Biochemist: What are the two sequences?

Structural biologist: The target is the chi subunit of DNA polymerase III from Comamonadaceae: MTEVVFHFGVASKQDYTCRLLRKAVASGARLVVLADAAQLEQLDHALWALSPVDFVAHCVAGAPAAVRSRSPVVLVTHTSHVPESRQILVNTTDTVPEGFEQFERMIEVVSSEESDRLLARQRWRHYATHAHPIRKHEVSKGNPTHADDTQTPG

The starting design is a 92-residue helical minibinder: SLEEEIELFYRNVLRAKSMREMYTLFVLFAEKNKLPETMSIDEFVELFKKAYAIFLRQRRVDEGKPPLSDEEIEEILEKVEENVRKYLENYR

This is the structural model for those sequences.
């Protein structure tokens, strides 16, 4: 059963997602990142442009299969675009991703914007109704290490 | 020969217009030549670093900016090495 971890209170989804991916890849993780087309383009550029000495190796779904296989991060607009299995899905969209159940863990990135929080609450209700384990992590408090495993957003 | 393939790869890196292109070229070159299986990690890291230096210098030229000094390049390569090494260790 896919575990869902909400990272909420994020000031910038793009900046936070880049930092999350950098730390995850440094730990040896291999991830799929789901974004809409406009955000995917921005993430692609941002991940290469962190600095001349700091970047995150990645590709987009249309990359040659060999490149996708060797990339710790694949950026997609739909989960079916990556045929090989990976353990972690990062959702930056405002909908319940089709096919998320195939992943061991899904990370939900939720900004502090009210409309984004309200849509995320609807997704939370969906996951809770389907008995997924849910944890939450409030980024805005500056204490990213503690995940709360309550069934409701706080 | 491998030497000829490396020379061709570096020539292709000169034409890369983005880090995405340079990365793609690197992976395809490494796979074609079975470098993950045959090259030591130190050699693999140095190959990437040389490609990166070529790319960075050419980006300055293409953008009409002052060229990077040898000292600036060496500093960048020293600072990026840990990131590159971690990536290439996990590449295999």
């Amino acid at each position: 059963m896919t575990e869902v971890v909400f990272h909420f209170g994020v000031a910038s989804k793009q900046d936070y997602t880049c930092r999350l991916l950098r730390k995850a890849v440094a730990s040896g993780a291999r991830l799929v990142v789901l974004a809409d087309a406009a955000q995917l383009e921005q993430l692609d550029h941002a991940l290469w442009a962190l600095s001349p000495v700091d970047f995150v190796a990645h590709c987009v779904a249309g990359a040659p299969a060999a490149v996708r296989s060797r990339s710790p991060v694949v950026l997609v607009t739909h989960t079916s675009h990556v045929p090989e299995s990976r353990q972690i899905l990062v959702n930056t969209t405002d909908t319940v991703p089709e096919g998320f159940e195939q992943f061991e863990r899904m990370i939900e990135v939720v900004s502090s914007e009210e409309s984004d929080r309200l849509l995320a609450r609807q997704r939370w209700r969906h996951y809770a109704t389907h008995a997924h384990p849910i944890r939450k992590h409030e980024v805005s408090k500056g204490n990213p290490t503690h995940a709360d495993d309550t069934q409701t957003p706080g | 020969s491998l030497e000829e393939e490396i020379e061709l790869f570096y020539r292709n890196v000169l034409r890369a217009k983005s880090m995405r292109e340079m990365y793609t070229l690197f992976v395809l070159f490494a796979e074609k030549n079975k470098l993950p299986e045959t090259m030591s990690i130190d050699e693999f890291v140095e190959l990437f670093k040389k490609a990166y230096a070529i790319f960075l210098r050419q980006r300055r030229v293409d953008e009409g900016k002052p060229p990077l000094s040898d000292e600036e390049i060496e500093e960048i390569l020293e600072k990026v090495e840990e990131n590159v090494r971690k990536y290439l260790e996990n590449y295999r």

Biochemist: And the site?

Structural biologist: The binder covers the target's loop from Pro52 to Ala57, flanked by target Asp44 and Trp48 and the stretch from Pro64 to Pro72. Every structure and binding outcome here comes from computation, with nothing measured.

Biochemist: The first step puts histidine in place of binder Lys86, which has no stable contact with the target. Does that improve binding?

Structural biologist: No, it's predicted to be roughly neutral. Histidine lies against target Ala26 and hydrogen-bonds to its backbone, apparently adding little. We keep the starting design as the template, the best so far, on which each substitution is made.

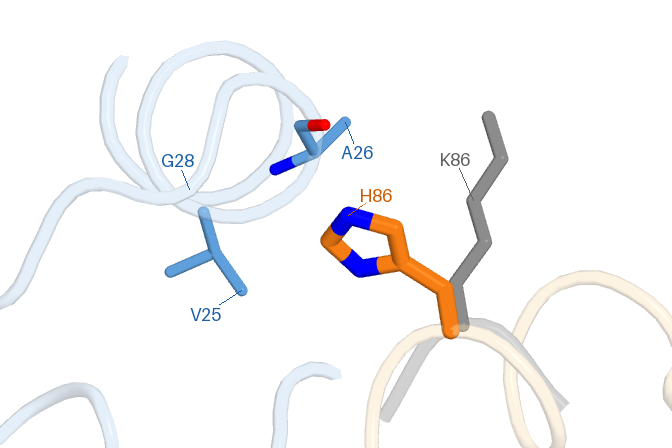
Histidine in place of binder Lys86 near target Val25 and Ala26, with the old side chain gray, the new one orange and target residues blue. Each close-up shows one of several predicted models, with close polar atoms joined by dashes; the discussion ignores those that don't recur across predictions.

Biochemist: Binder Tyr91 rests on target Arg70 and bonds to it through its own backbone. Would I regret ordering valine there?

Structural biologist: Probably; predicted binding gets worse. Valine still touches Arg70, but the hydrogen bond goes. A broad ring may suit the arginine's flat guanidinium better.

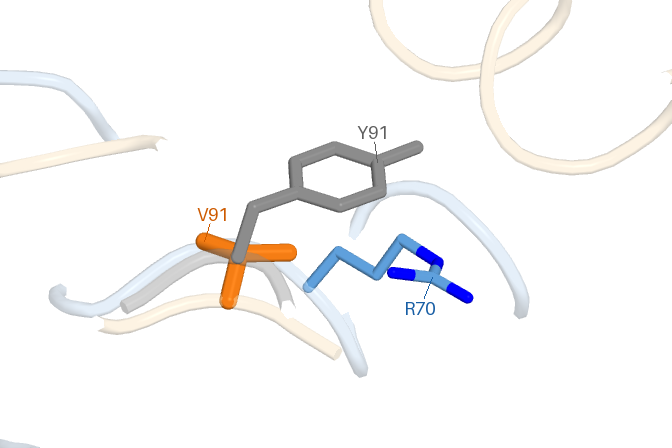
Valine in place of binder Tyr91, beside target Arg70.

Biochemist: Binder Asn83 hydrogen-bonds to the backbone of target Phe55. Would you expect tyrosine there to destabilise the complex?

Structural biologist: Yes, the complex is likely destabilised. Tyrosine contacts Phe55 and bonds to the target's Ala57 backbone instead. Its bulk may fit poorly so close to the loop.

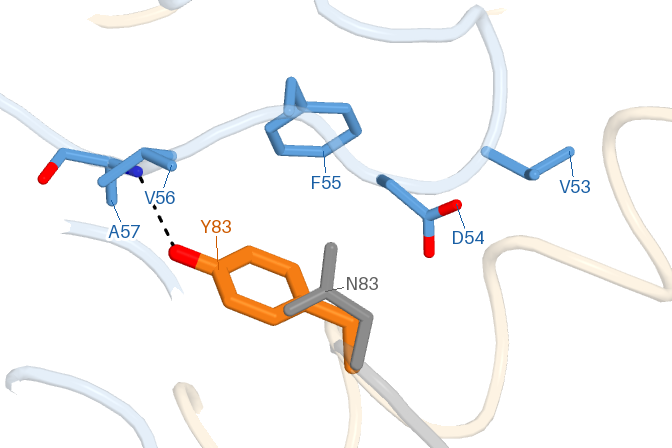
Tyrosine in place of binder Asn83, near target Phe55 and Ala57.

Biochemist: Binder Leu28 sits against target Pro64 and Val67. Does arginine in its place improve binding?

Structural biologist: No, it's predicted to make binding worse. Arginine only grazes Pro64 and leaves Val67. That greasy patch presumably prefers a compact hydrocarbon to a long, charged chain.

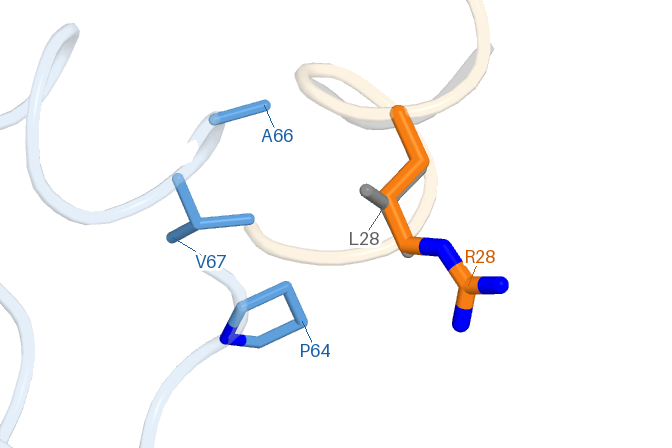
Arginine in place of binder Leu28, near target Pro64 and Val67.

Biochemist: Binder Arg92, at the chain's end, just brushes target Arg70. Is glutamine there something I'd regret ordering?

Structural biologist: Not really; predicted binding is about unchanged. Glutamine's contact is equally faint, so removing the positive charge seems to matter little.

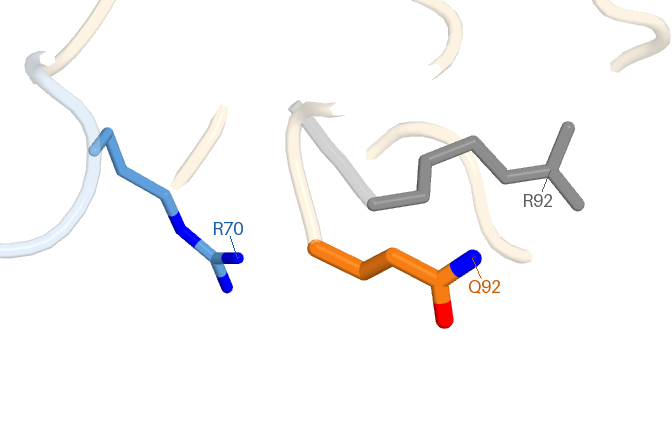
Glutamine in place of binder Arg92, near target Arg70.

Biochemist: Binder Ile76 leans on target Pro52. Would valine in its place destabilise the complex?

Structural biologist: No, stability likely stays about the same. Valine still reaches Pro52, so the extra carbon looks dispensable. The template keeps isoleucine.

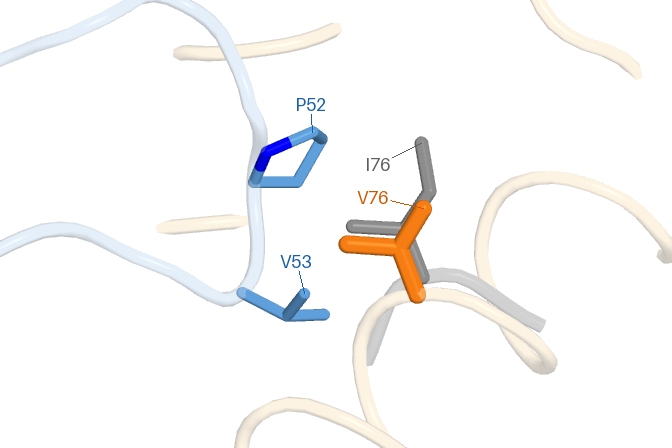
Valine in place of binder Ile76, near target Pro52 and Val53.

Biochemist: Binder Phe48 meets the ring of target Phe55. Does tryptophan in its place improve binding?

Structural biologist: Yes, in the predictions, and this becomes the template. Tryptophan keeps that contact, and binder Tyr23 and Val84 now also close around Phe55, although binder Asn83 loses its hydrogen bond. The larger ring probably helps form a snugger hydrophobic pocket.

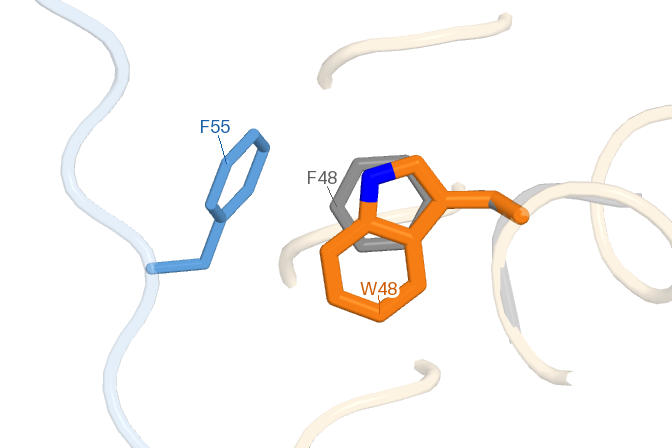
Tryptophan in place of binder Phe48, beside target Phe55.

Biochemist: In this template, binder Lys86 hydrogen-bonds to the backbone of target Ala26. Would I regret ordering histidine there now?

Structural biologist: Probably; computed binding gets worse. Histidine touches Ala26 without that bond. Binder Asn83 regains its bond to target Phe55, but binder Tyr23 and Tyr87 come away from that residue, suggesting a loosened pocket.

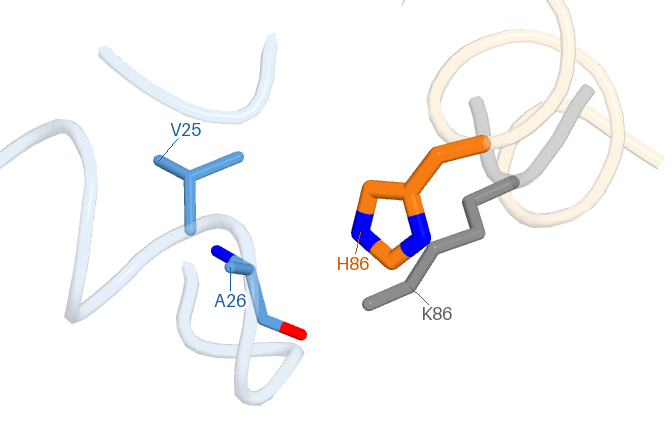
Histidine in place of binder Lys86, near target Val25 and Ala26.

Biochemist: Binder Arg20 forms a salt bridge with target Asp44 and lies on the target's Trp48. Would you expect lysine there to destabilise the complex?

Structural biologist: No, the complex is likely stabilised, and lysine joins tryptophan in the template. Its amine still pairs with Asp44 and its hydrocarbon stem still lies on the indole. With the same partners as before, the contacts don't explain the gain.

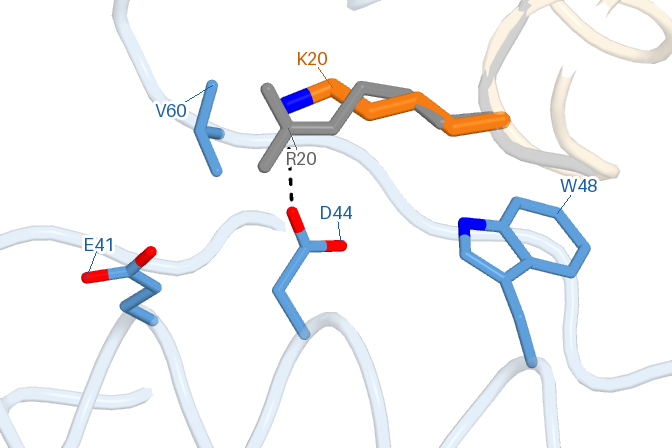
Lysine in place of binder Arg20, near target Asp44 and Trp48.

Biochemist: Binder Lys86 now only skims target Ala26. Does histidine improve binding on this template?

Structural biologist: No, modelled binding is worse. Histidine contacts Ala26 and hydrogen-bonds to the target backbone there and at Val25, while binder Asn83 and Tyr91 regain their bonds. But binder Tyr23, Val84 and Tyr87 leave target Phe55, even as binder Val80 moves onto it. Disturbing that pocket may outweigh the new bonds, which would also explain why histidine was harmless before the tryptophan arrived.

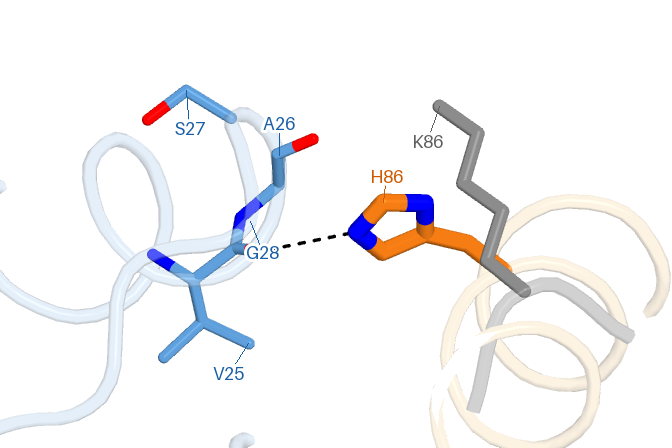
Histidine in place of binder Lys86, beside target Val25 and Ala26.

Biochemist: Binder Tyr52 hydrogen-bonds to the backbone of the target's Pro52. Would I regret ordering proline in place of that tyrosine?

Structural biologist: Very probably; predicted binding gets far worse. The new proline has no lasting target contact, binder Tyr23 leaves target Phe55, and binder Asn90 loses its backbone bond to target Arg70. Besides lacking the hydroxyl, proline probably distorts the third helix, which also carries the binder's Trp48.

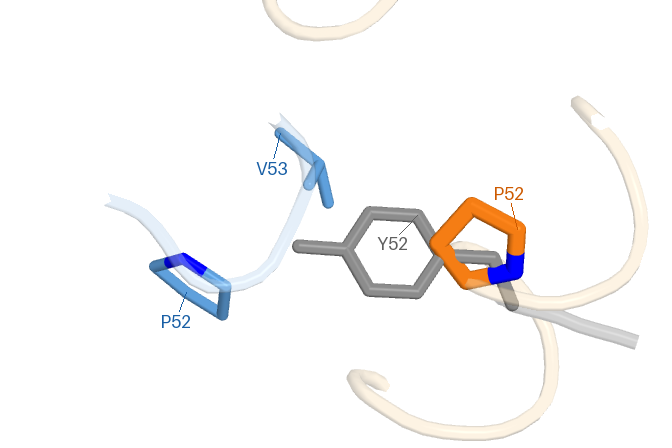
Proline in place of binder Tyr52, near target Pro52 and Val53.

Biochemist: Binder Val80 nestles against target Val53. Would leucine in its place destabilise the complex?

Structural biologist: Yes, that's the prediction. Leucine reaches target Asp54 as well as Val53. Farther off, binder Glu31 loses target Ala66, and the backbone bond to target Arg70 passes from binder Asn90 to Tyr91. The extra bulk may nudge the binder out of position.

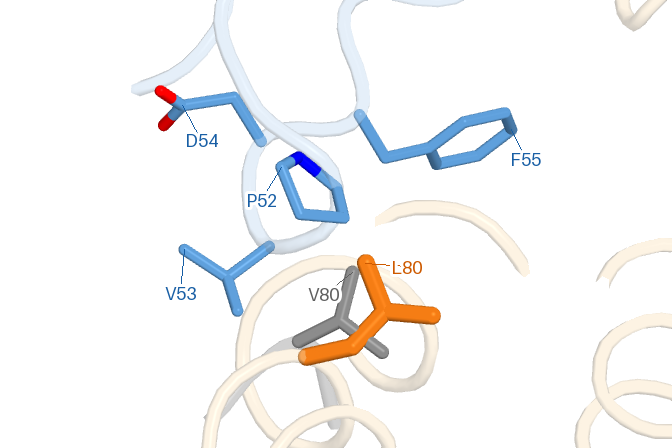
Leucine in place of binder Val80, near target Val53 and Asp54.

Biochemist: Binder Ile76 now touches both target Pro52 and Val53. Does leucine there improve binding?

Structural biologist: No, it's expected to make binding worse. Leucine keeps only Pro52, and binder Val80 slides from Val53 to Pro52. Binder Asn83 gains a bond to the Val53 backbone, but binder Tyr52 and Asn90 lose theirs to the target. Since valine was tolerated earlier, branching next to the backbone may matter more than size.

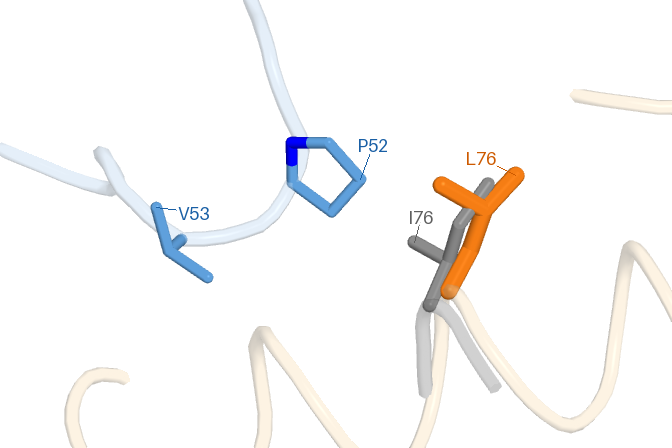
Leucine in place of binder Ile76, near target Pro52 and Val53.

Biochemist: Back to binder Val80, on target Val53. Is glycine there something I'd regret ordering?

Structural biologist: Probably; predicted binding gets worse. Glycine hardly reaches Val53, and the bond to target Arg70 again shifts from binder Asn90 to Tyr91. Glycine likely leaves a gap and loosens the helix. With leucine also worse, valine seems to be the size that fits.

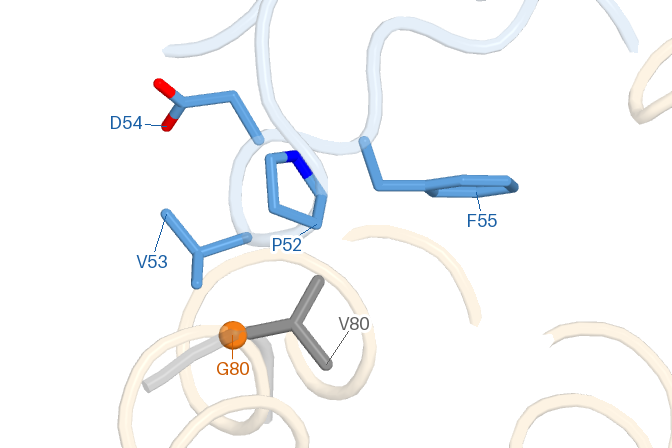
Glycine in place of binder Val80, near target Val53 and Phe55.

Biochemist: Would you expect glutamate in place of binder Lys86, which lightly touches target Ala26, to destabilise the complex?

Structural biologist: Yes, it's likely destabilised. Glutamate's touch is just as light, while binder Glu31 loses target Ala66 and binder Tyr91 takes over from Asn90 at target Arg70. Backbone carbonyls around Ala26 might disfavor a negative charge, but the local contacts don't settle it.

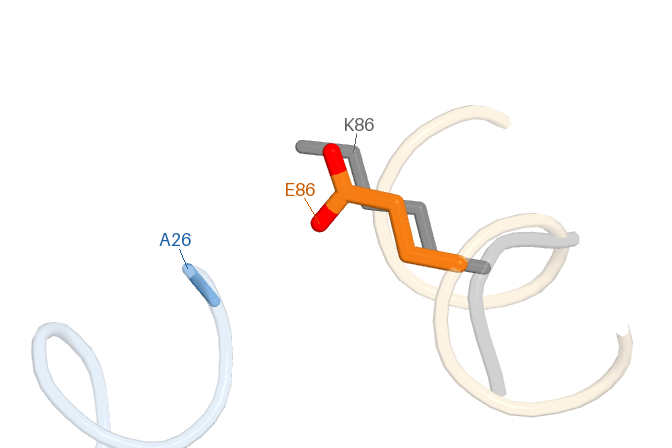
Glutamate in place of binder Lys86, near target Ala26.

Biochemist: Binder Glu31 touches target Ala66 and forms a salt bridge with target Arg70. Does aspartate there improve binding?

Structural biologist: No, it's computed to be roughly neutral, so glutamate stays. The shorter acid keeps Ala66 but loses the salt bridge, and binder Asn90 loses its bond to Arg70. Perhaps water competes well for these interactions, leaving them worth little.

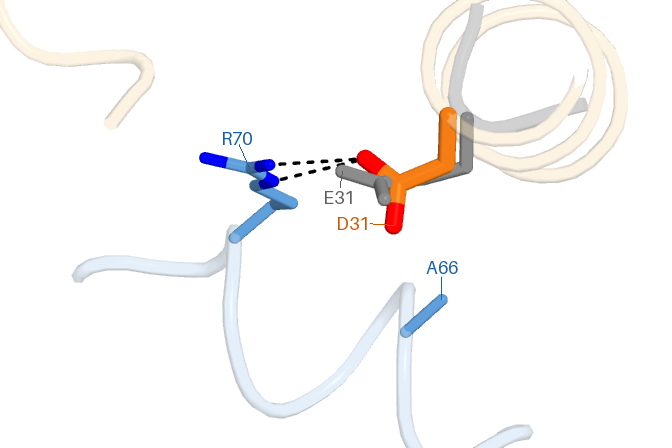
Aspartate in place of binder Glu31, near target Ala66 and Arg70.

Biochemist: Binder Arg15, in the first helix, has no consistent target contact. Would I regret ordering lysine there?

Structural biologist: Not really; predicted binding is about unchanged, and the template stands. Lysine also stays clear of the target and keeps the charge, so little seems to change.

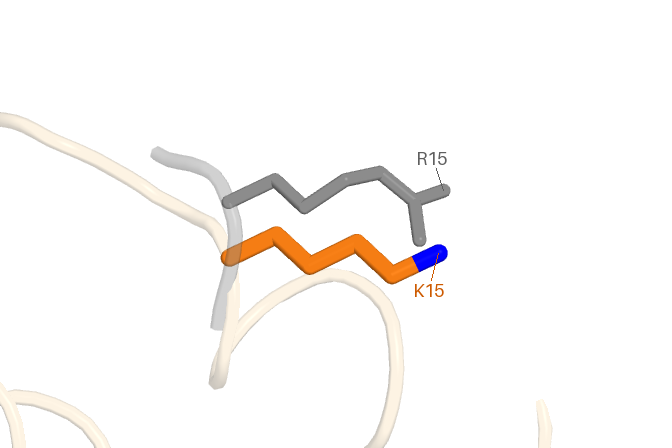
Lysine in place of binder Arg15, with no target residue close enough to show.

Biochemist: Which design comes out best overall?

Structural biologist: The one with tryptophan in place of Phe48 and lysine in place of Arg20. It is predicted to bind far better than the start, with a confidently modelled interface: SLEEEIELFYRNVLRAKSMKEMYTLFVLFAEKNKLPETMSIDEFVELWKKAYAIFLRQRRVDEGKPPLSDEEIEEILEKVEENVRKYLENYR

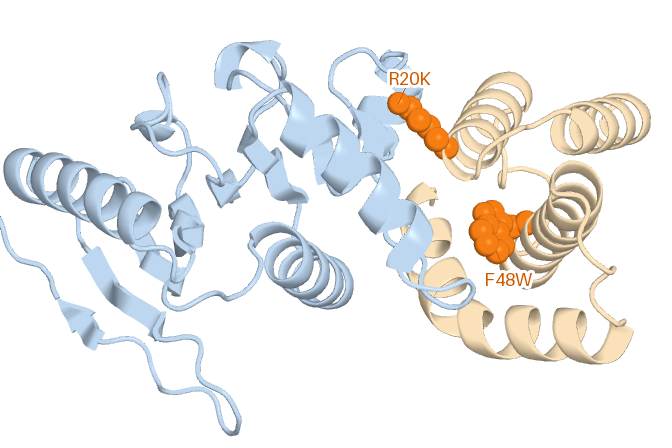
The final complex, with the target pale blue, the binder pale orange and the substituted side chains, Lys20 and Trp48, as orange spheres.

Biochemist: So what does this target want from a binder?

Structural biologist: The predictions favor a hydrophobic pocket around target Phe55, built from binder Trp48 with Met19, Tyr23, Val84 and Tyr87, though only position 48 of these was varied. Against target Pro52 and Val53, they favor isoleucine or valine at binder position 76, valine at 80 and the hydrogen-bonding Tyr52. They also favor binder Lys20 at target Asp44 and Trp48, nonpolar binder Leu28 on target Pro64 and Val67, and binder Tyr91 on target Arg70. Binder positions 15, 31 and 92 tolerate the modest changes tried.

They disfavor proline at binder position 52, charged arginine at 28, valine at 91, leucine at 76, leucine or glycine at 80, and tyrosine at 83. Once the tryptophan is in, lysine at 86 is favored over histidine or glutamate. Extra hydrogen bonds at the edge appear to be a poor trade for close packing around target Phe55.